The target is a DUF4926 domain-containing protein from an unclassified Chamaesiphon.

Target sequence: MKNPELFDVIELLIDLPAHSLCAGDRGAICEEYGNSQYEVEFTNSDGESIALVALSIDSFVIVWRSASKTWVPIAEKIQAILSALPEDNLSKVFEFARSVHNERISA

Starting antibody Fv, numbered sequentially along each chain: VH: EVQLVESGGGLMRPGGSLKLSCAASGFTINDYAMSWVRQTPEKRLEWVAYIFRGRNNKYYADTEKGRFTISRDNAKNTLYLQLSSLKIEDTAMYYCVRQQKYGPIYYYWGQGTSVTVSS VL: DIKMTQSPSSMYASLGERVTFTCKASQDINDYLSWFQQRPGKSPKTLIYRATNLIDGVPSRFSGSGSGQDYSLTISSLEYEDMGVYFCLQSYAGPYTFGGGTKLELK

All structures and binding effects here are computed, not measured, and may be mistaken.

Does heavy A33L cost us anything in binding?

Prediction: Yes, binding weakens. Heavy Ala33, in CDR-H1, only grazes target Glu31, and with leucine no reliable pose emerges. There may be too little room for a larger, greasy side chain beside that acid.

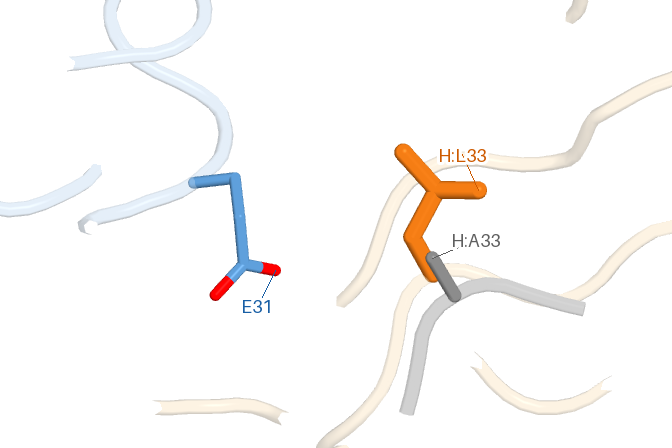
Heavy A33L near target Glu31, with the old side chain gray, the new one orange and target residues blue. Dashes in these pictures mark polar contacts in a single prediction; only those that persist from model to model count as bonds in the text.

Gain, loss or no change from heavy F52Y and Y59P with light R50G?

Prediction: Loss. In the baseline's CDR-H2, Phe52 rests against target Cys30, Glu41 and Leu52, and Tyr59 against target Ser49, Ala51 and Leu52. Light Arg50 skims target Gln37. The variant has no dependable pose; proline could distort the backbone, but no mutation is isolated.

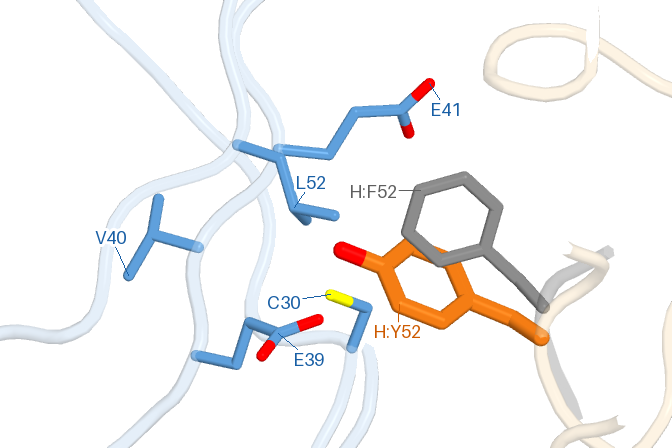
Heavy F52Y overlaid on the earlier pose, near target Cys30, Glu41 and Leu52.

Before we order heavy F52I with light Y32L and Y92A, do they hurt binding?

Prediction: No, they help. Heavy Ile52 retains target Cys30 and Glu41 but releases Leu52. In CDR-L1, Leu32 lies against target Tyr33 and Gln37, giving up tyrosine's hydrogen bond to Gln37 and contact with Ala54. In CDR-L3, Ala92 sheds packing but keeps its backbone hydrogen bond to target Ala54.

New hydrogen bonds join light Asn30 to target Gln37, and light Arg50 and Ser91 to target Tyr33. Smaller side chains may let these neighbors settle closer. All three mutations enter the baseline.

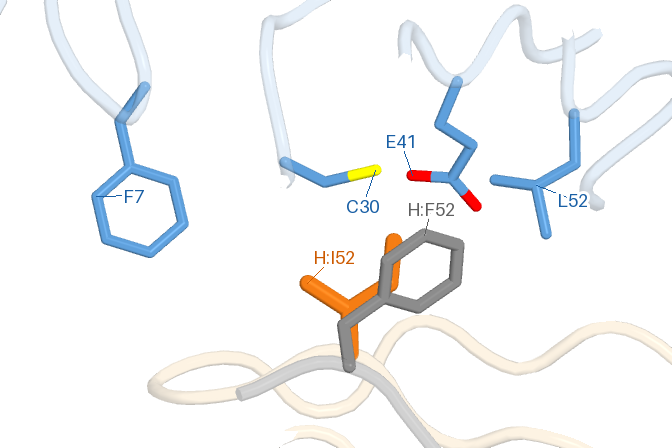
Heavy F52I with target Phe7, Cys30, Glu41 and Leu52.

Do light R50S, S91K and A93K make the binder stickier?

Prediction: No, less sticky. Light positions 50 and 91 lose their hydrogen bonds to target Tyr33, and heavy Lys101 loses hold of target Glu31 and Tyr33. Light Lys93 newly reaches target Ala18 and His19, which apparently cannot compensate.

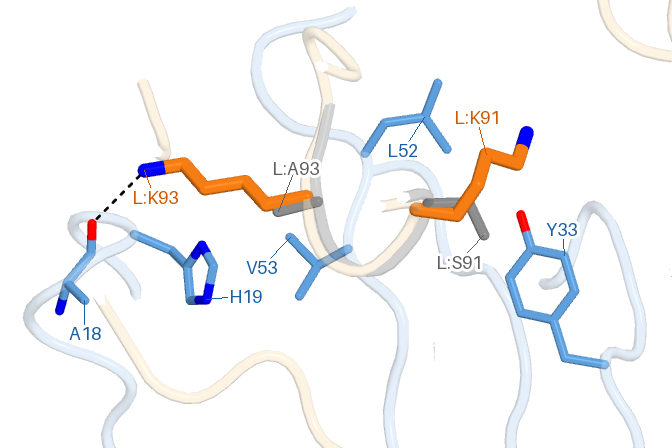
Light A93K and S91K with target Ala18, His19 and Tyr33.

Would heavy Y59F be a gain or a loss?

Prediction: A gain. Without its hydroxyl, the ring stays on target Ala51 and Leu52 but leaves Ser49. Light Ser91 gains packing on target Tyr33, while light Asn30 loses a hydrogen bond to target Gln37. A nonpolar ring probably suits the alanine and leucine better. Phe59 joins the baseline.

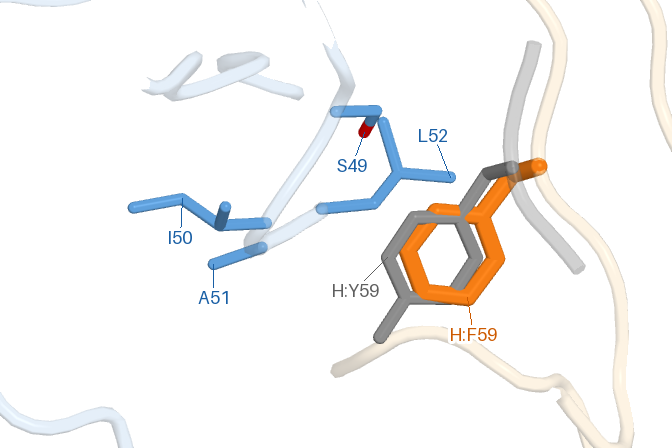
Heavy Y59F with target Ser49, Ile50, Ala51 and Leu52.

Is there a binding cost to heavy R55Y and I105K with light Y96F?

Prediction: Yes, a large one, with no credible pose. In the baseline, heavy Arg55 lies on target Phe7 and heavy Ile105 on target Tyr33. Light Tyr96 contacts target Leu52 and hydrogen-bonds to Tyr33 and Glu39, bonds that phenylalanine's ring cannot make. Any of the three could be responsible.

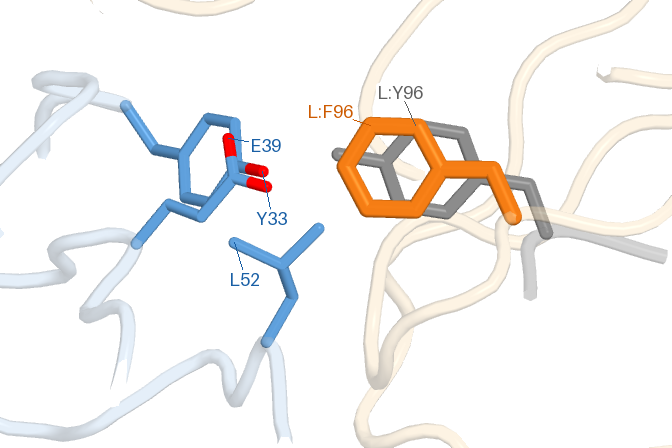
Light Y96F with target Tyr33, Glu39 and Leu52.

Gain, loss or no change from heavy N57G?

Prediction: Essentially no change. Glycine gives up asparagine's hydrogen bond and packing with target Glu41. New contacts may offset this: heavy Phe59 reaches target Ser49, and light Asn30 and Arg50 engage target Gln37 and Asn35, respectively. The baseline keeps Asn57.

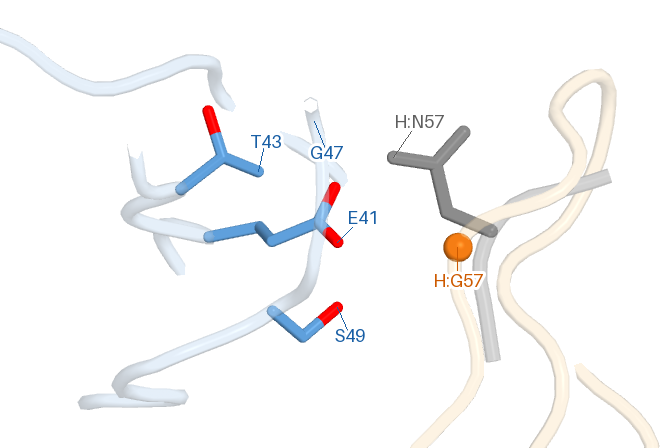
Heavy N57G with target Glu41, Thr43, Gly47 and Ser49.

Before we order heavy R55N and Y102R with light N30V, will binding suffer?

Prediction: Yes, it suffers. The shorter heavy Asn55 hardly reaches target Phe7. Heavy position 102 still just brushes target Glu32, and light Val30 preserves the backbone hydrogen bond to target Gln37. Lost packing on Phe7 is a plausible cause, though not isolated.

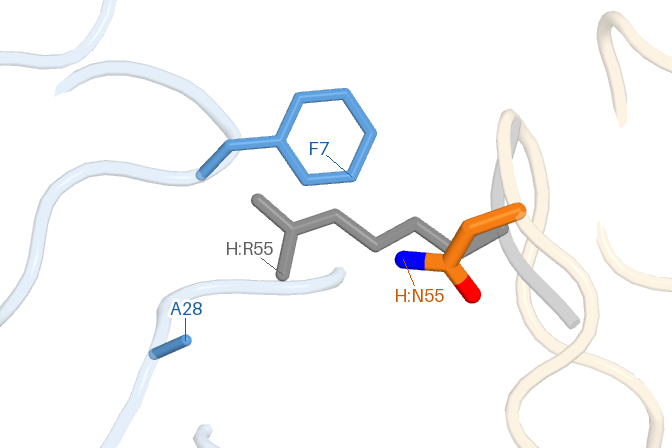
Heavy R55N with target Phe7 and Ala28.

Is the binder stickier with light L32I, R50S and A93L?

Prediction: No, much less sticky. Light Ile32 adds contact with target Ala54, and light Leu93 with target His19. However, light Ser50 lacks arginine's hydrogen bond to the target Tyr33 backbone, and heavy Arg53 loses packing on target Glu31. Serine may be too short to replace arginine here.

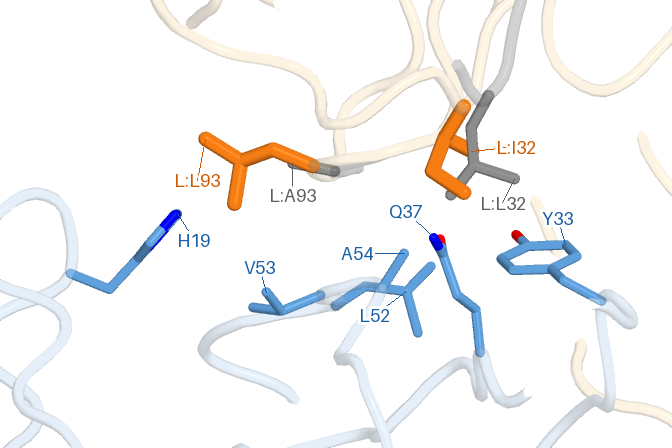
Light L32I and A93L with target His19, Tyr33, Gln37 and Ala54.

Would light G94N bring a gain or a loss?

Prediction: A loss. This CDR-L3 position keeps its backbone hydrogen bond to target Leu52, and the new side chain rests on that leucine. But light Tyr96 loses its own packing there, as does light Ser91 on target Tyr33, suggesting that asparagine crowds the loop.

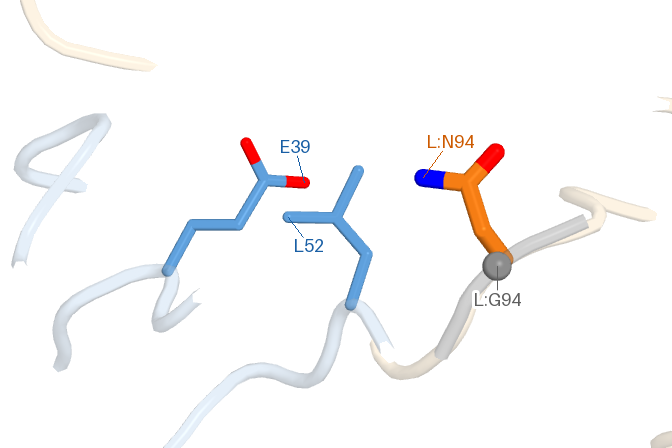
Light G94N with target Glu39 and Leu52.

Do heavy N57V, K58F and F59L cost us any binding?

Prediction: Yes, a great deal. Heavy Val57 touches target Glu41 but cannot hydrogen-bond through its side chain, position 58 remains marginal to target Ser49, and Leu59 holds target Leu52 but not Ala51. Poorer coverage of this strand may contribute.

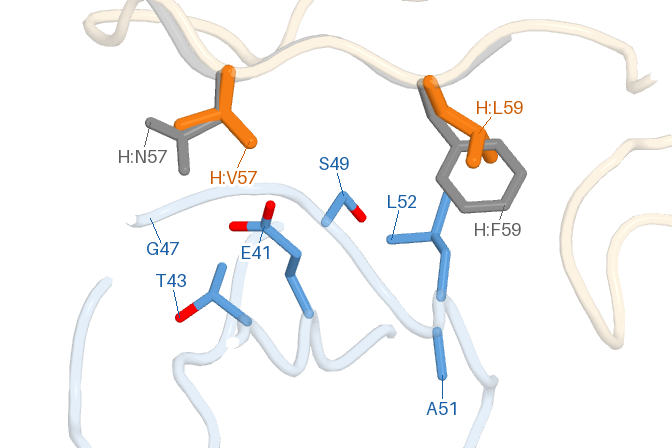
Heavy F59L and N57V with target Glu41, Ser49, Ala51 and Leu52.

Gain, loss or no change from heavy R55I?

Prediction: A large loss, leaving no trustworthy pose. Arginine's long side chain and flat, charged tip suit an aromatic ring like target Phe7. Short, branched isoleucine probably cannot reproduce that contact.

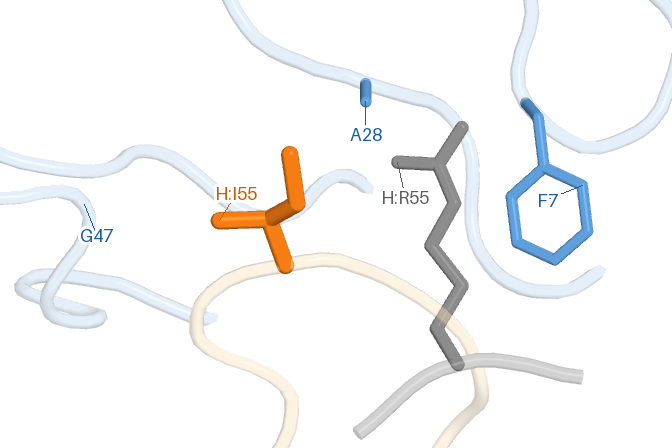
Heavy R55I overlaid on the earlier pose, near target Phe7, Ala28 and Gly47.

Before light G94L goes on the order sheet, does it hurt binding?

Prediction: Yes, severely, and the pose becomes uncertain. Light Gly94 bonds backbone to backbone with target Leu52. As with asparagine, a side chain may obstruct this close approach or restrict the loop's shape.

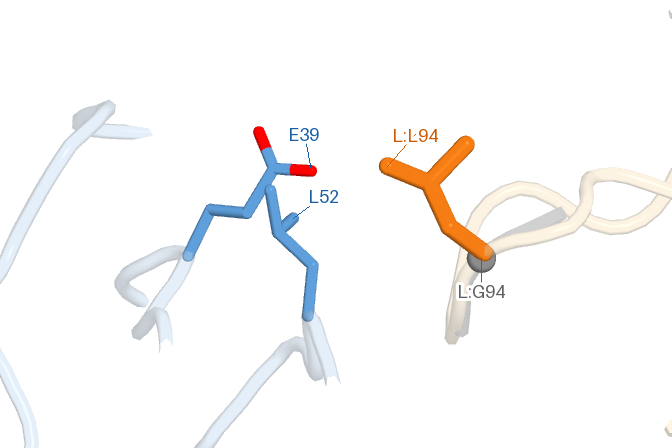
Light G94L with target Glu39 and Leu52.

Does heavy Y102R make the binder stickier?

Prediction: No, about equally sticky. In CDR-H3, arginine turns a glancing contact with target Glu32 into a salt bridge, while light Ser91 loses packing on target Tyr33. The cost of pulling charges from water may cancel the attraction. The baseline keeps Tyr102.

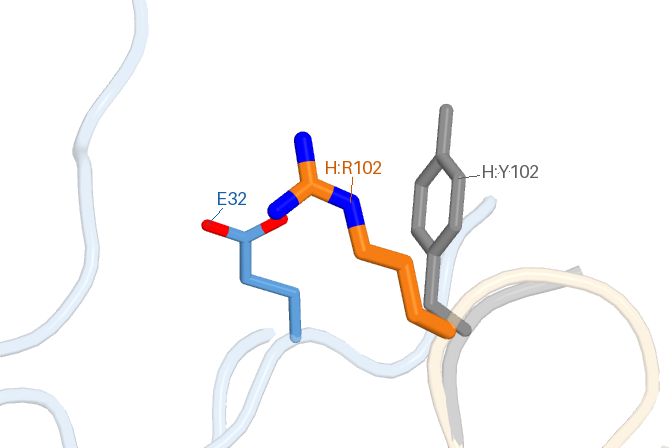
Heavy Y102R with target Glu32.

Would heavy F59M with Y102F be a gain or a loss?

Prediction: A large loss. Heavy Met59 still contacts target Ala51 and Leu52, and heavy Phe102, like tyrosine, makes only faint contact near target Glu32. Light Asn30 even regains a hydrogen bond to target Gln37. The contacts do not explain the drop.

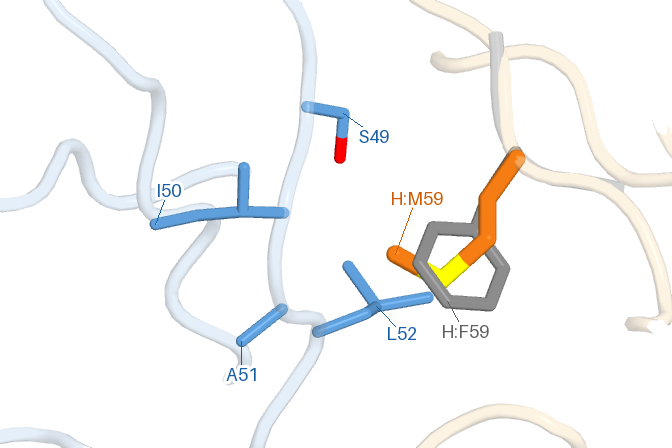
Heavy F59M with target Ser49, Ile50, Ala51 and Leu52.

Do heavy R55T and K101F with light G94A cost us anything?

Prediction: Yes, binding falls sharply, and no convincing pose remains. In the baseline, heavy Lys101 contacts target Glu31, hydrogen-bonds to Tyr33 and forms a salt bridge with Glu39. Phenylalanine removes that charge, but heavy Arg55 and light Gly94 are already known to be sensitive, so the cause is unresolved.

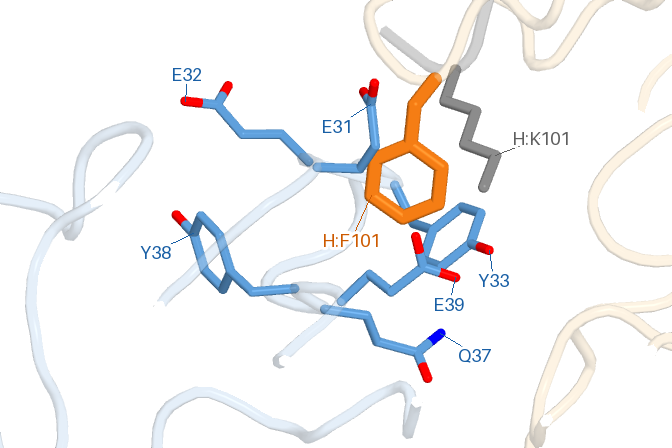
Heavy K101F overlaid on the earlier pose, near target Glu31, Tyr33 and Glu39.

Gain, loss or no change from light Q27M and S91L?

Prediction: Gain. Light position 27 has no lasting target contact either way. Light Leu91 packs against target Tyr33, though the backbone hydrogen bond disappears. Light Asn30 adds a hydrogen bond to target Gln37, and light Arg50 reaches target Asn35. Leucine against an aromatic ring is the likelier contributor, but it is not tested alone. Both mutations enter the baseline.

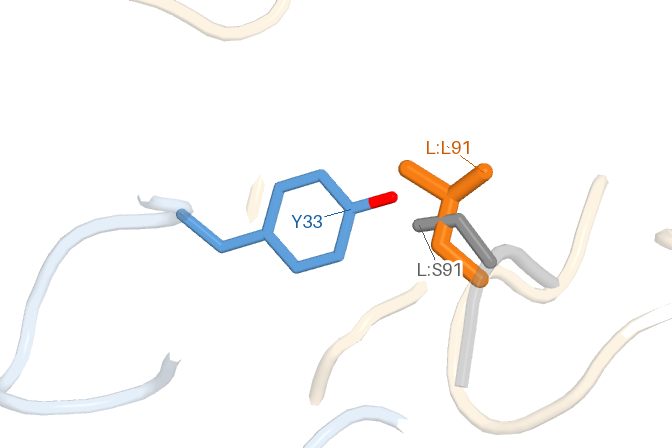
Light S91L with target Tyr33.

Before we order heavy N57G on this baseline, does it hurt binding?

Prediction: No, it helps. Again the hydrogen bond to target Glu41 goes and heavy Phe59 reaches target Ser49; this time heavy Arg53 also loses packing on target Glu31. The contacts do not show why a previously neutral mutation now pays, but its effect appears to depend on the background. Gly57 is kept.

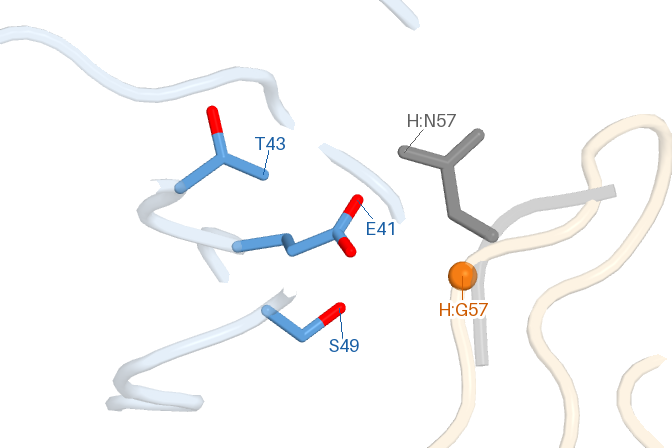
Heavy N57G with target Glu41, Thr43 and Ser49.

The best design carries heavy F52I, N57G and Y59F with light Q27M, Y32L, S91L and Y92A. It has a confidently modelled interface and is predicted to bind far better than the start.

Final sequence: VH: EVQLVESGGGLMRPGGSLKLSCAASGFTINDYAMSWVRQTPEKRLEWVAYIIRGRNGKFYADTEKGRFTISRDNAKNTLYLQLSSLKIEDTAMYYCVRQQKYGPIYYYWGQGTSVTVSS VL: DIKMTQSPSSMYASLGERVTFTCKASMDINDLLSWFQQRPGKSPKTLIYRATNLIDGVPSRFSGSGSGQDYSLTISSLEYEDMGVYFCLQLAAGPYTFGGGTKLELK

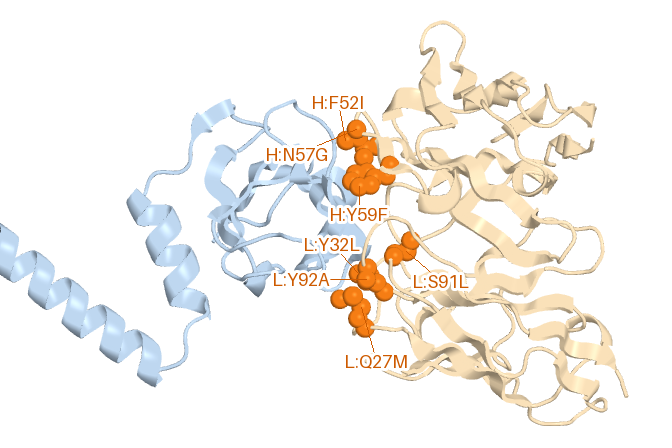
The final complex, with the target pale blue, the binder pale orange and changed side chains as orange spheres.

What does this target want from a binder?

The predictions favor nonpolar side chains around target Tyr33, supplied by light Leu32, light Leu91 and heavy Ile105, with light Arg50 bonding to its backbone. They favor heavy Phe59 across target Ser49, Ala51 and Leu52, with glycine nearby at heavy 57 in this background, and heavy Ile52 on target Cys30.

The modelled interface also retains heavy Arg55 on target Phe7, heavy Arg53 paired with target Glu31, and hydroxyls from heavy Tyr50 and light Tyr96 bonded to target Glu39. Light Asn30 bonds to target Gln37, while light Ala92 and Gly94 pair their backbones with target Ala54 and Leu52.

The clearest things to avoid are replacing heavy Arg55, adding a side chain at light 94 and putting leucine at heavy 33. Variants that remove light Arg50 or the ring at heavy 59 also fare poorly, though always alongside other mutations. An extra contact or salt bridge alone does not ensure better predicted binding.